Computed design of a 77-residue minibinder against a UspA domain-containing protein from Desulfovibrionaceae

The target was a UspA domain-containing protein from Desulfovibrionaceae; the stretch modelled may be one domain of it.
Target sequence: MRHVLLATTGSDDCRRAEEFAVSYCAREAMPLRIIHAVDSSLEHYGQVDTLATEGDRHRFIGHARHQESHDATERLQRVMAHARALNVDYELYIEWDAPLYCIVKQARRDGSELLVIGGKRKRFNPFSLSRSLMRKAPCAVKQIHE
Starting minibinder sequence: EEEKEEAFSKLFKKIIELLEEARKEGYESIHIKIIVRKDENGQDIFIIRVENLKKDNKKYEKVYDAFYVKSKKKKKN

This is the structural model for those sequences.
């Protein structure tokens, strides 16, 4: 019913956010929901003129999507093991869609109480995803910087 | 330690199989939900569901039966 939603890539940039979310859920006796979205846009993978046909583009995106999901699954072992060690009930969601859309939709549909996100501060990269989440999420957002 | 690694390895293998199956069938979007519970002996039970499949501008829902993936972690303490 009441739960925390953690959006993470499993990378070291999300380590403290993951630790915060798991510890918070353990302390408050709340379940944790973990979401990882795999961006499906061609802009993520660079120039498309290196691919010969539309069929080649579809196969390239499919392969890249699968590989990223595989790599992310291995990275997410850390947060899952931490939740298990602290006896926190958790659910893991892997989505093949734009991160902003997936995370907001999940939080709205399930009535999340808190959204936890991570990331590093960057002068030249916008915090566009985190800013957009703070603006559009239907619940409180807690960002944990490294 | 090694038994903990085996349990997560089995879970990850199943996740990878589901992702590969969806890719081969041409699905453009997939939602894999993994639910972890503990049995009476404190061992993990992993339940895997696949939801919200999209293909050719249509939405599909496939629910795999719950798979019991038992952890072989020995109890300490």
Structures and effects on binding alike were computed with a structure prediction model, and none was measured.

Round 1 combined F8R, E20N and K33W. In the starting design, F8 on the binder's first helix lay against target residues M80, A81 and R84. E20, further along that helix, hydrogen-bonded to H66, and K33 on the first strand formed a salt bridge with E91 and also contacted Y93. Together the changes were predicted to impair binding, and the starting design remained the working design. The model could not place the variant reliably, so no new contacts can be read. One likely cost is electrostatic: F8R puts a positive charge near R84, while K33W removes one from beside E91.

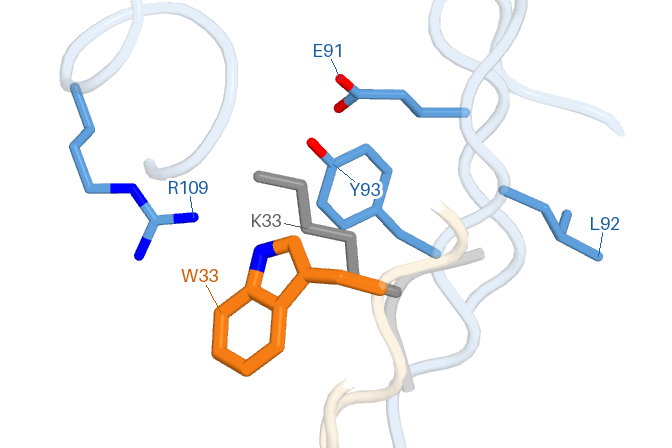
K33W, with the old side chain in gray, the new one in orange and target residues E91, L92, Y93 and R109 in blue; the variant is laid onto the earlier design's pose. The close-ups each come from a single predicted structure, whose polar contacts are dashed; the description keeps to bonds found in a majority of the models.

Round 2 took three positions on the first strand: H31Y, I32Y and I34G. H31 contacted Y93 and E95, with a hydrogen bond to E95. I32 made only light contact with L92, Y93 and I94, whereas I34 lay against L92 and paired with it backbone to backbone. This set, too, was predicted to impair binding and was dropped. Its placement was unreliable, and the three effects cannot be separated, though I34G does remove the side chain that had covered L92.

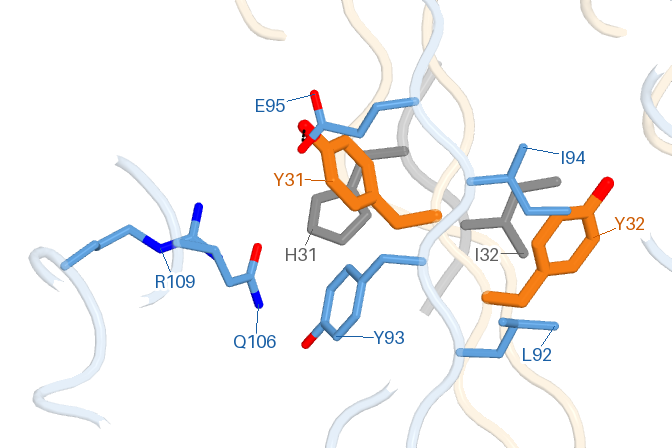
H31Y and I32Y, shown with target residues L92, Y93, I94, E95, Q106 and R109.

Round 3 paired F12L with I34P. F12, on the first helix, rested on T73, Q77 and M80 of a target helix; I34 held its place beside L92 as before. Binding was predicted to be impaired, so neither change was kept. Again the model gave no dependable position for the new side chains. Proline has no backbone NH and so suits a paired strand poorly, which may have contributed, but the share due to F12L is unknown.

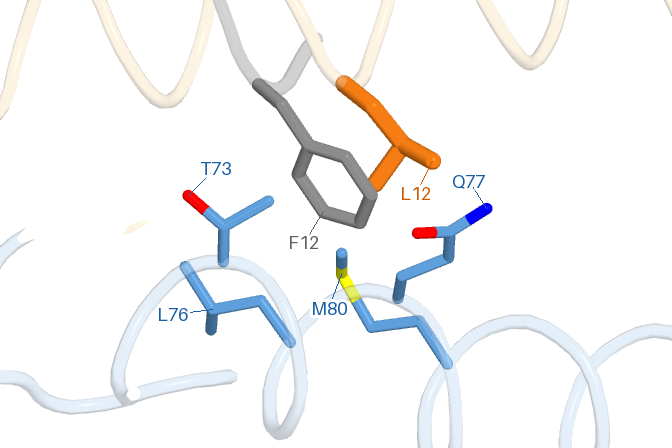
F12L, shown with target residues T73, L76, Q77 and M80.

Round 4 was a single change, R37Q, towards the end of the first strand. R37 had only light contact with D89 and E91. The change was predicted to leave binding essentially as it was, and the working design stayed the same. Q37 made no lasting contact with the target. The arginine's charge probably contributed little here, given how loosely it had engaged the two acids.

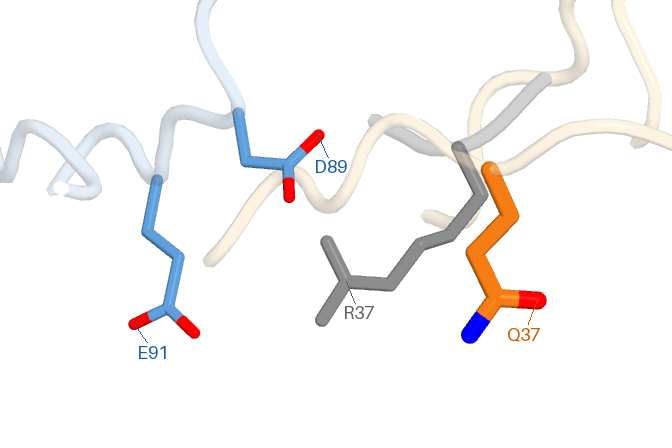
R37Q, shown with target residues D89 and E91.

Round 5 brought F12Y, E20Q and R23L together on the first helix. F12 sat against T73, Q77 and M80, E20 hydrogen-bonded to H66, and R23 lay against G62 and H66. The model predicted that this combination would impair binding, and it was not carried forward. No trustworthy new contacts were available. F12Y adds a polar hydroxyl to a ring that had met the hydrophobic M80, a possible cost, but the other two changes could equally be responsible.

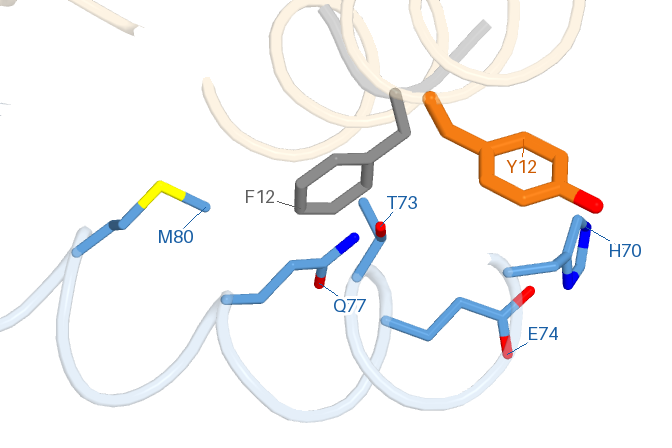
F12Y, shown with target residues H70, T73, E74, Q77 and M80; the variant is laid onto the earlier design's pose.

Round 6 tested D44E on the second strand, where D44 formed a salt bridge with R84. Predicted binding was essentially unchanged, and D44 was retained. E44 kept the salt bridge, as expected of a side chain with the same negative charge. The pose shifted around it, however: K4 came close to R84, a pairing of like charges, while I15 lost T73, L19 lost S69 and H31 lost its hydrogen bond to E95.

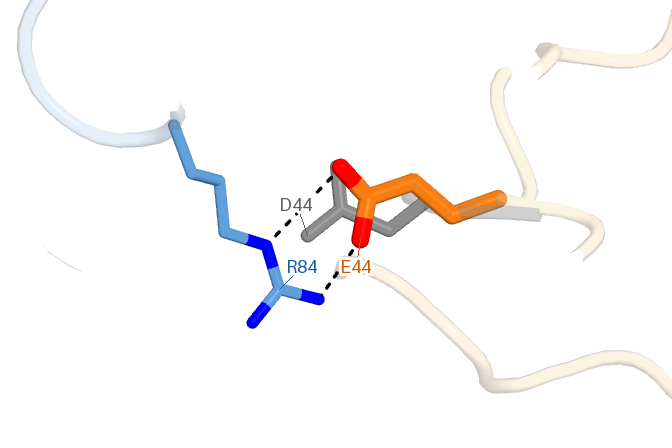
D44E, shown with target residue R84.

Round 7 returned to the first strand with I34K alone. I34 still lay on L92 and paired with its backbone. The change was predicted to impair binding, and isoleucine stayed. The variant had no reliable placement, but here the effect belongs to one residue. A charged lysine is probably a poor replacement for a hydrophobic side chain resting on a leucine.

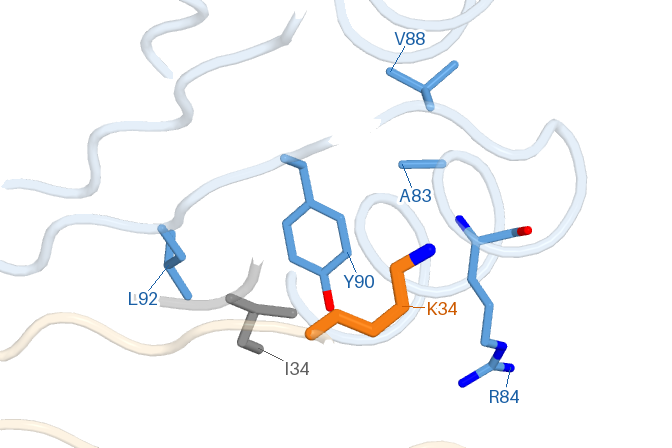
I34K, shown with target residues A83, R84, V88, Y90 and L92.

Round 8 joined L19I on the first helix to S29A and I32L on the first strand. L19 touched S69 and W96, S29 made slight contact with W96, and I32 had only its light contact with L92, Y93 and I94. The three changes were predicted to improve binding strongly, and all were carried into the working design. I19 now met T73, I94 and W96, A29 lay against E95, and L32 both covered L92 and paired with its backbone. E28 gained backbone pairing with W96, and R23 reached W96 but also came near R65, a like charge. I15 lost T73, H31 no longer lay against E95, and K33 lost Y93. The fuller hydrophobic contact at positions 19 and 32 may explain the gain, though no single change can be credited.

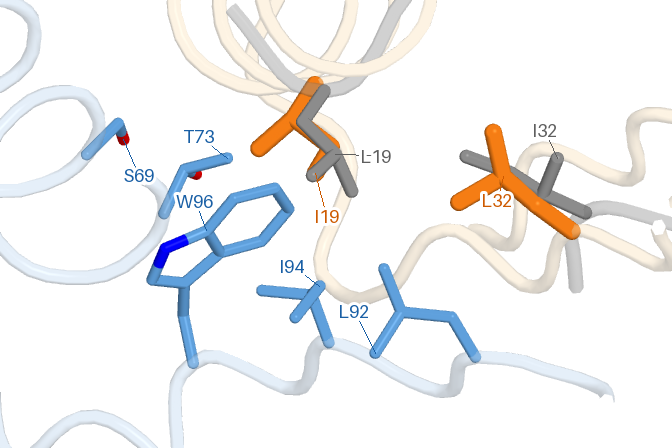
L19I and I32L, shown with target residues S69, T73, L92, I94 and W96; the old binder is laid onto the new pose.

Round 9 made one change to this new working design, I30M. I30 now paired with the backbone of I94 and lay against both I94 and W96. Binding was predicted to be severely impaired, and the change was rejected. The new side chain could not be placed with confidence. Methionine is also hydrophobic, so the problem may lie in its longer, unbranched shape.

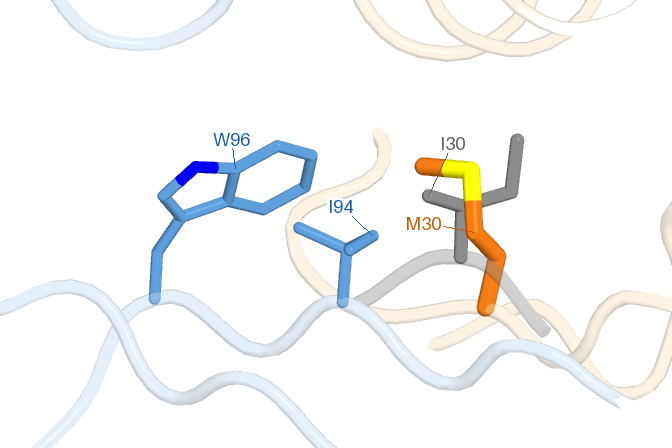
I30M, shown with target residues I94 and W96; the variant is laid onto the earlier design's pose.

Round 10 coupled K24N, near the end of the first helix, with F46Y on the second strand. K24 only grazed H66, while F46 lay against R84. No real difference in binding was predicted, and neither change was adopted. N24 grazed H66 just as lysine had. Y46 kept its contact with R84 and added a hydrogen bond, yet K54 also drew close to K105, a like charge that may have offset the benefit.

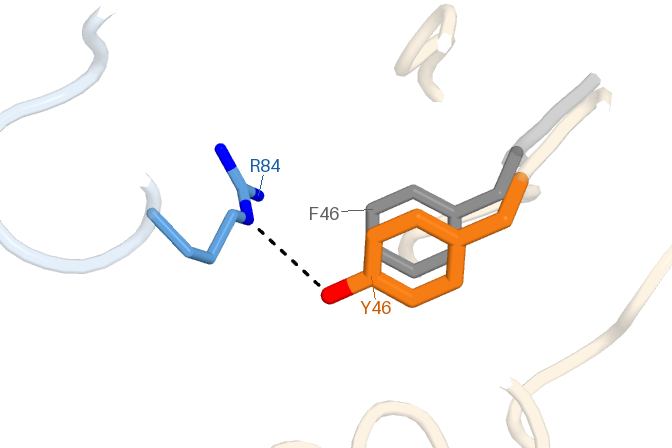
F46Y, shown with target residue R84.

Round 11 was V36M on the first strand, where V36 had slight contact with R84. The model predicted no appreciable effect on binding, and valine was kept. The larger M36 did lie more fully against R84. That extra contact evidently counted for little, perhaps because a hydrophobic side chain gains little from a charged one.

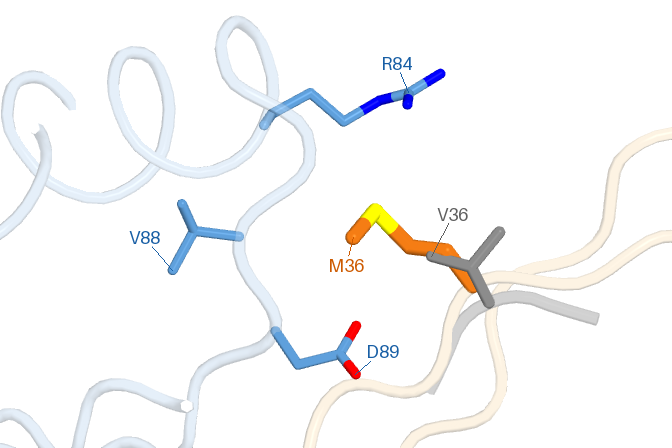
V36M, shown with target residues R84, V88 and D89.

Round 12 changed Y60 on the third strand to glutamate: Y60E. The tyrosine had no lasting contact with the target. This change was predicted to improve binding, and it joined the working design. E60 made light contact with K105, whose opposite charge offers a likely reason. Some like charges also moved closer, with K55 near K105 and K62 near R109.

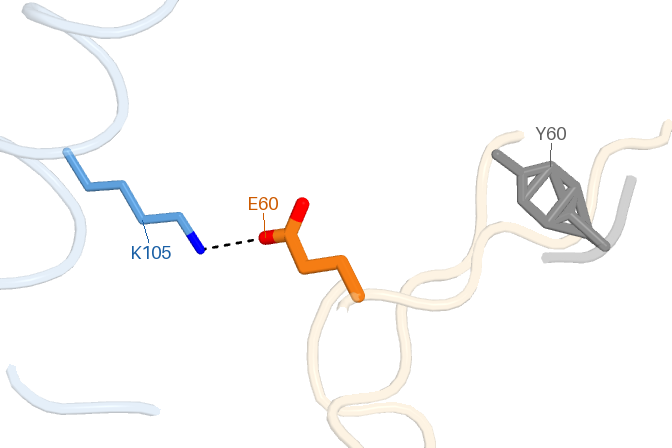
Y60E, shown with target residue K105; the old binder is laid onto the new pose.

Round 13 combined F12L, K24N and I34P. In the working design F12 contacted E74, Q77 and M80, K24 touched nothing steadily, and I34 now lay against Y90. The combination was predicted to impair binding and was set aside. L12 retained only M80, N24 remained free of the target, and P34 still met Y90. I15 gained M80, R23 gained contact and a hydrogen bond with S69, and K55 moved away from K105, but E20 lost its hydrogen bond to H70 and H31 its bond to E95. As before, proline's missing backbone NH is a plausible cause, not an isolated one.

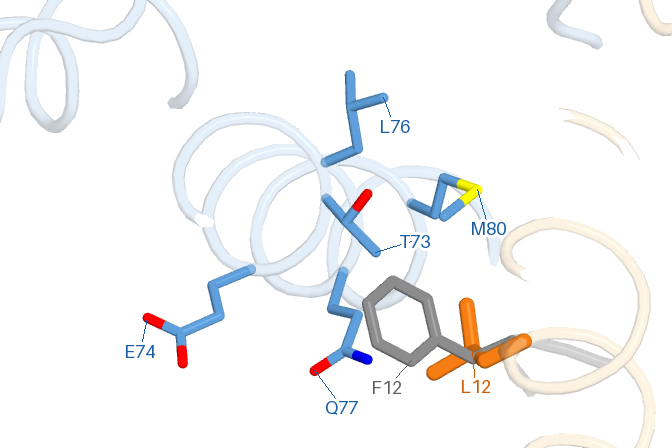
F12L, shown with target residues T73, E74, L76, Q77 and M80.

Round 14 tried I30L. I30 still paired with I94 and rested on I94 and W96. Predicted binding was severely impaired, so isoleucine stayed in place. L30 kept the backbone pairing and the contact with W96 but no longer lay against I94. F12 also lost E74, while K55 and K62 moved away from their like-charged neighbours. Leucine matches isoleucine in size and polarity, and these modest shifts do not fully explain so large a loss.

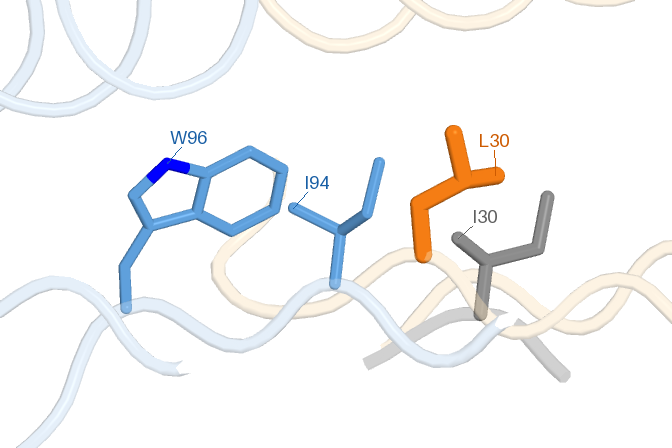
I30L, shown with target residues I94 and W96.

Round 15 isolated H31N. H31 lay against Y93 and hydrogen-bonded to E95. The change was predicted to impair binding severely, and histidine was retained. No dependable new contacts could be read. Asparagine is smaller and lacks an aromatic ring, so it probably covers Y93 less well.

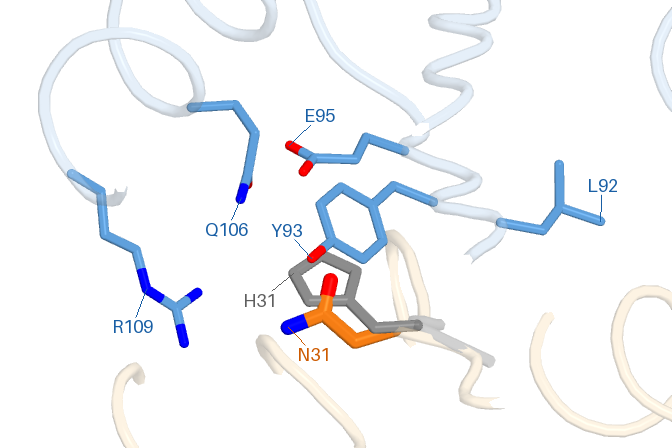
H31N, shown with target residues L92, Y93, E95, Q106 and R109; the variant is laid onto the earlier design's pose.

Round 16 assembled E20Y, A29I and E51Y. E20 hydrogen-bonded to H70, A29 sat against E95, and E51 on the second strand had light contact with R109. Together they were predicted to impair binding severely, and none was kept. The variant's placement was unreliable. E51Y removes a negative charge near R109, which may have hurt, but the three effects cannot be told apart.

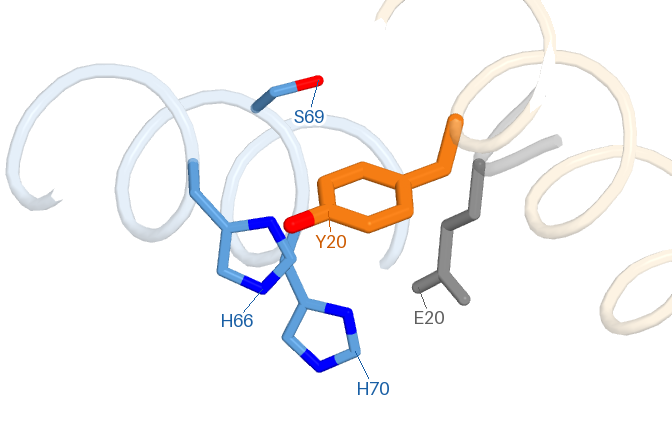
E20Y, shown with target residues H66, S69 and H70; the variant is laid onto the earlier design's pose.

Round 17 joined E28D to H31N. E28 paired with the backbone of W96, and H31 had its usual contacts with Y93 and E95. Binding was again predicted to be severely impaired, and the working design stood. D28 formed a salt bridge with R65 and a hydrogen bond to H58, while N31 lay against E95 and hydrogen-bonded to the backbone of W96. The pose shifted: I15 gained T73, I16 gained H70 and I19 gained S69, but I19 lost I94, A29 lost E95 and I30 lost its backbone pairing with I94. The new polar contacts apparently did not repay that loss; H31N alone had already done similar harm.

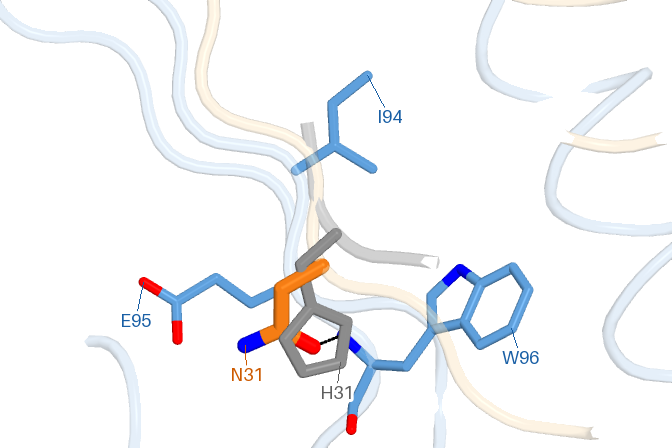
H31N, shown with target residues I94, E95 and W96; the old binder is laid onto the new pose.

Round 18 paired F12L with I16A on the first helix. F12 contacted E74, Q77 and M80, and I16 lay against T73. The pair was predicted to improve binding, and both changes were carried forward. L12 met T73, Q77 and M80, while A16 stayed on T73. I15 gained M80, I19 gained S69, and E20 exchanged H70 for H66 as its hydrogen-bonding partner. H31 lost its bond to E95, and K55 moved away from K105. The smaller side chains may have let the helix settle closer, but the pair was not separated.

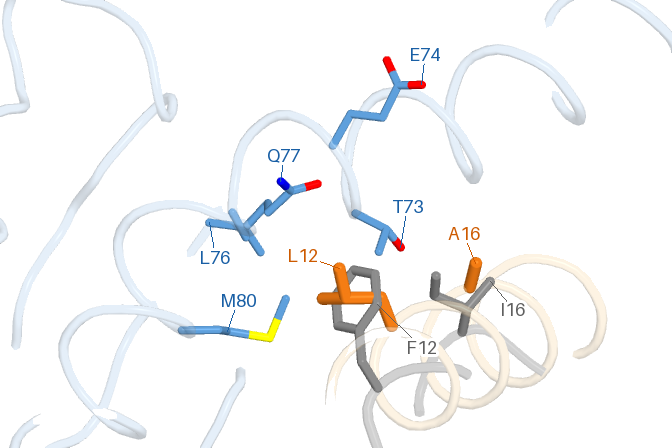
F12L and I16A, shown with target residues T73, E74, L76, Q77 and M80.

The design from round 18 was the best overall, with binding predicted to be far stronger than that of the starting design. It carried F12L, I16A, L19I, S29A, I32L and Y60E.
Final minibinder sequence: EEEKEEAFSKLLKKIAELIEEARKEGYEAIHLKIIVRKDENGQDIFIIRVENLKKDNKKEEKVYDAFYVKSKKKKKN

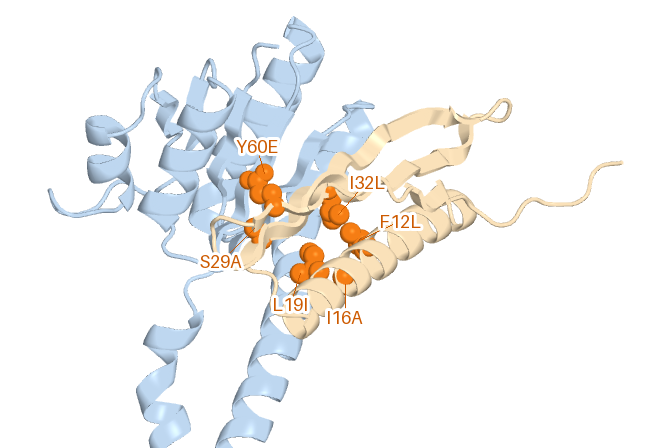
The whole final complex, with the target in pale blue, the binder in pale orange and the side chains that differ from the start as orange spheres.

For this target, the predictions favored a binder strand paired along target residues Y90 to W96, with a helix beside it covering S69 to R84. On the strand, position 30 was the most exacting: isoleucine sat between I94 and W96, and both methionine and leucine were severely unfavorable. Position 31 favored histidine, since asparagine failed alone. Position 34 favored a hydrophobic residue able to pair; lysine failed alone, and glycine and proline failed only in company. Leucine at 32 covered L92 in the final design, though its benefit was never isolated.

On the helix, positions 8, 12, 15 and 19 favored hydrophobic side chains against M80, T73, L92 and W96, with small alanine accepted at 16. Leucine at 12 appeared in both weaker and stronger combinations, so its own value remains open. Every set that replaced E20 fell short, which hints that its acid is useful beside H66 but does not prove it.

At the edges, the target's R84, K105 and R109 favored acids. Aspartate or glutamate served equally at 44, and glutamate at 60 helped on its own, forming a salt bridge with R109 in the final design. Positions 36 and 37 were tolerant. The predictions advise against polar or charged replacements where the strand meets L92, proline within the paired strand, and added positive charge near R84, K105 or R109.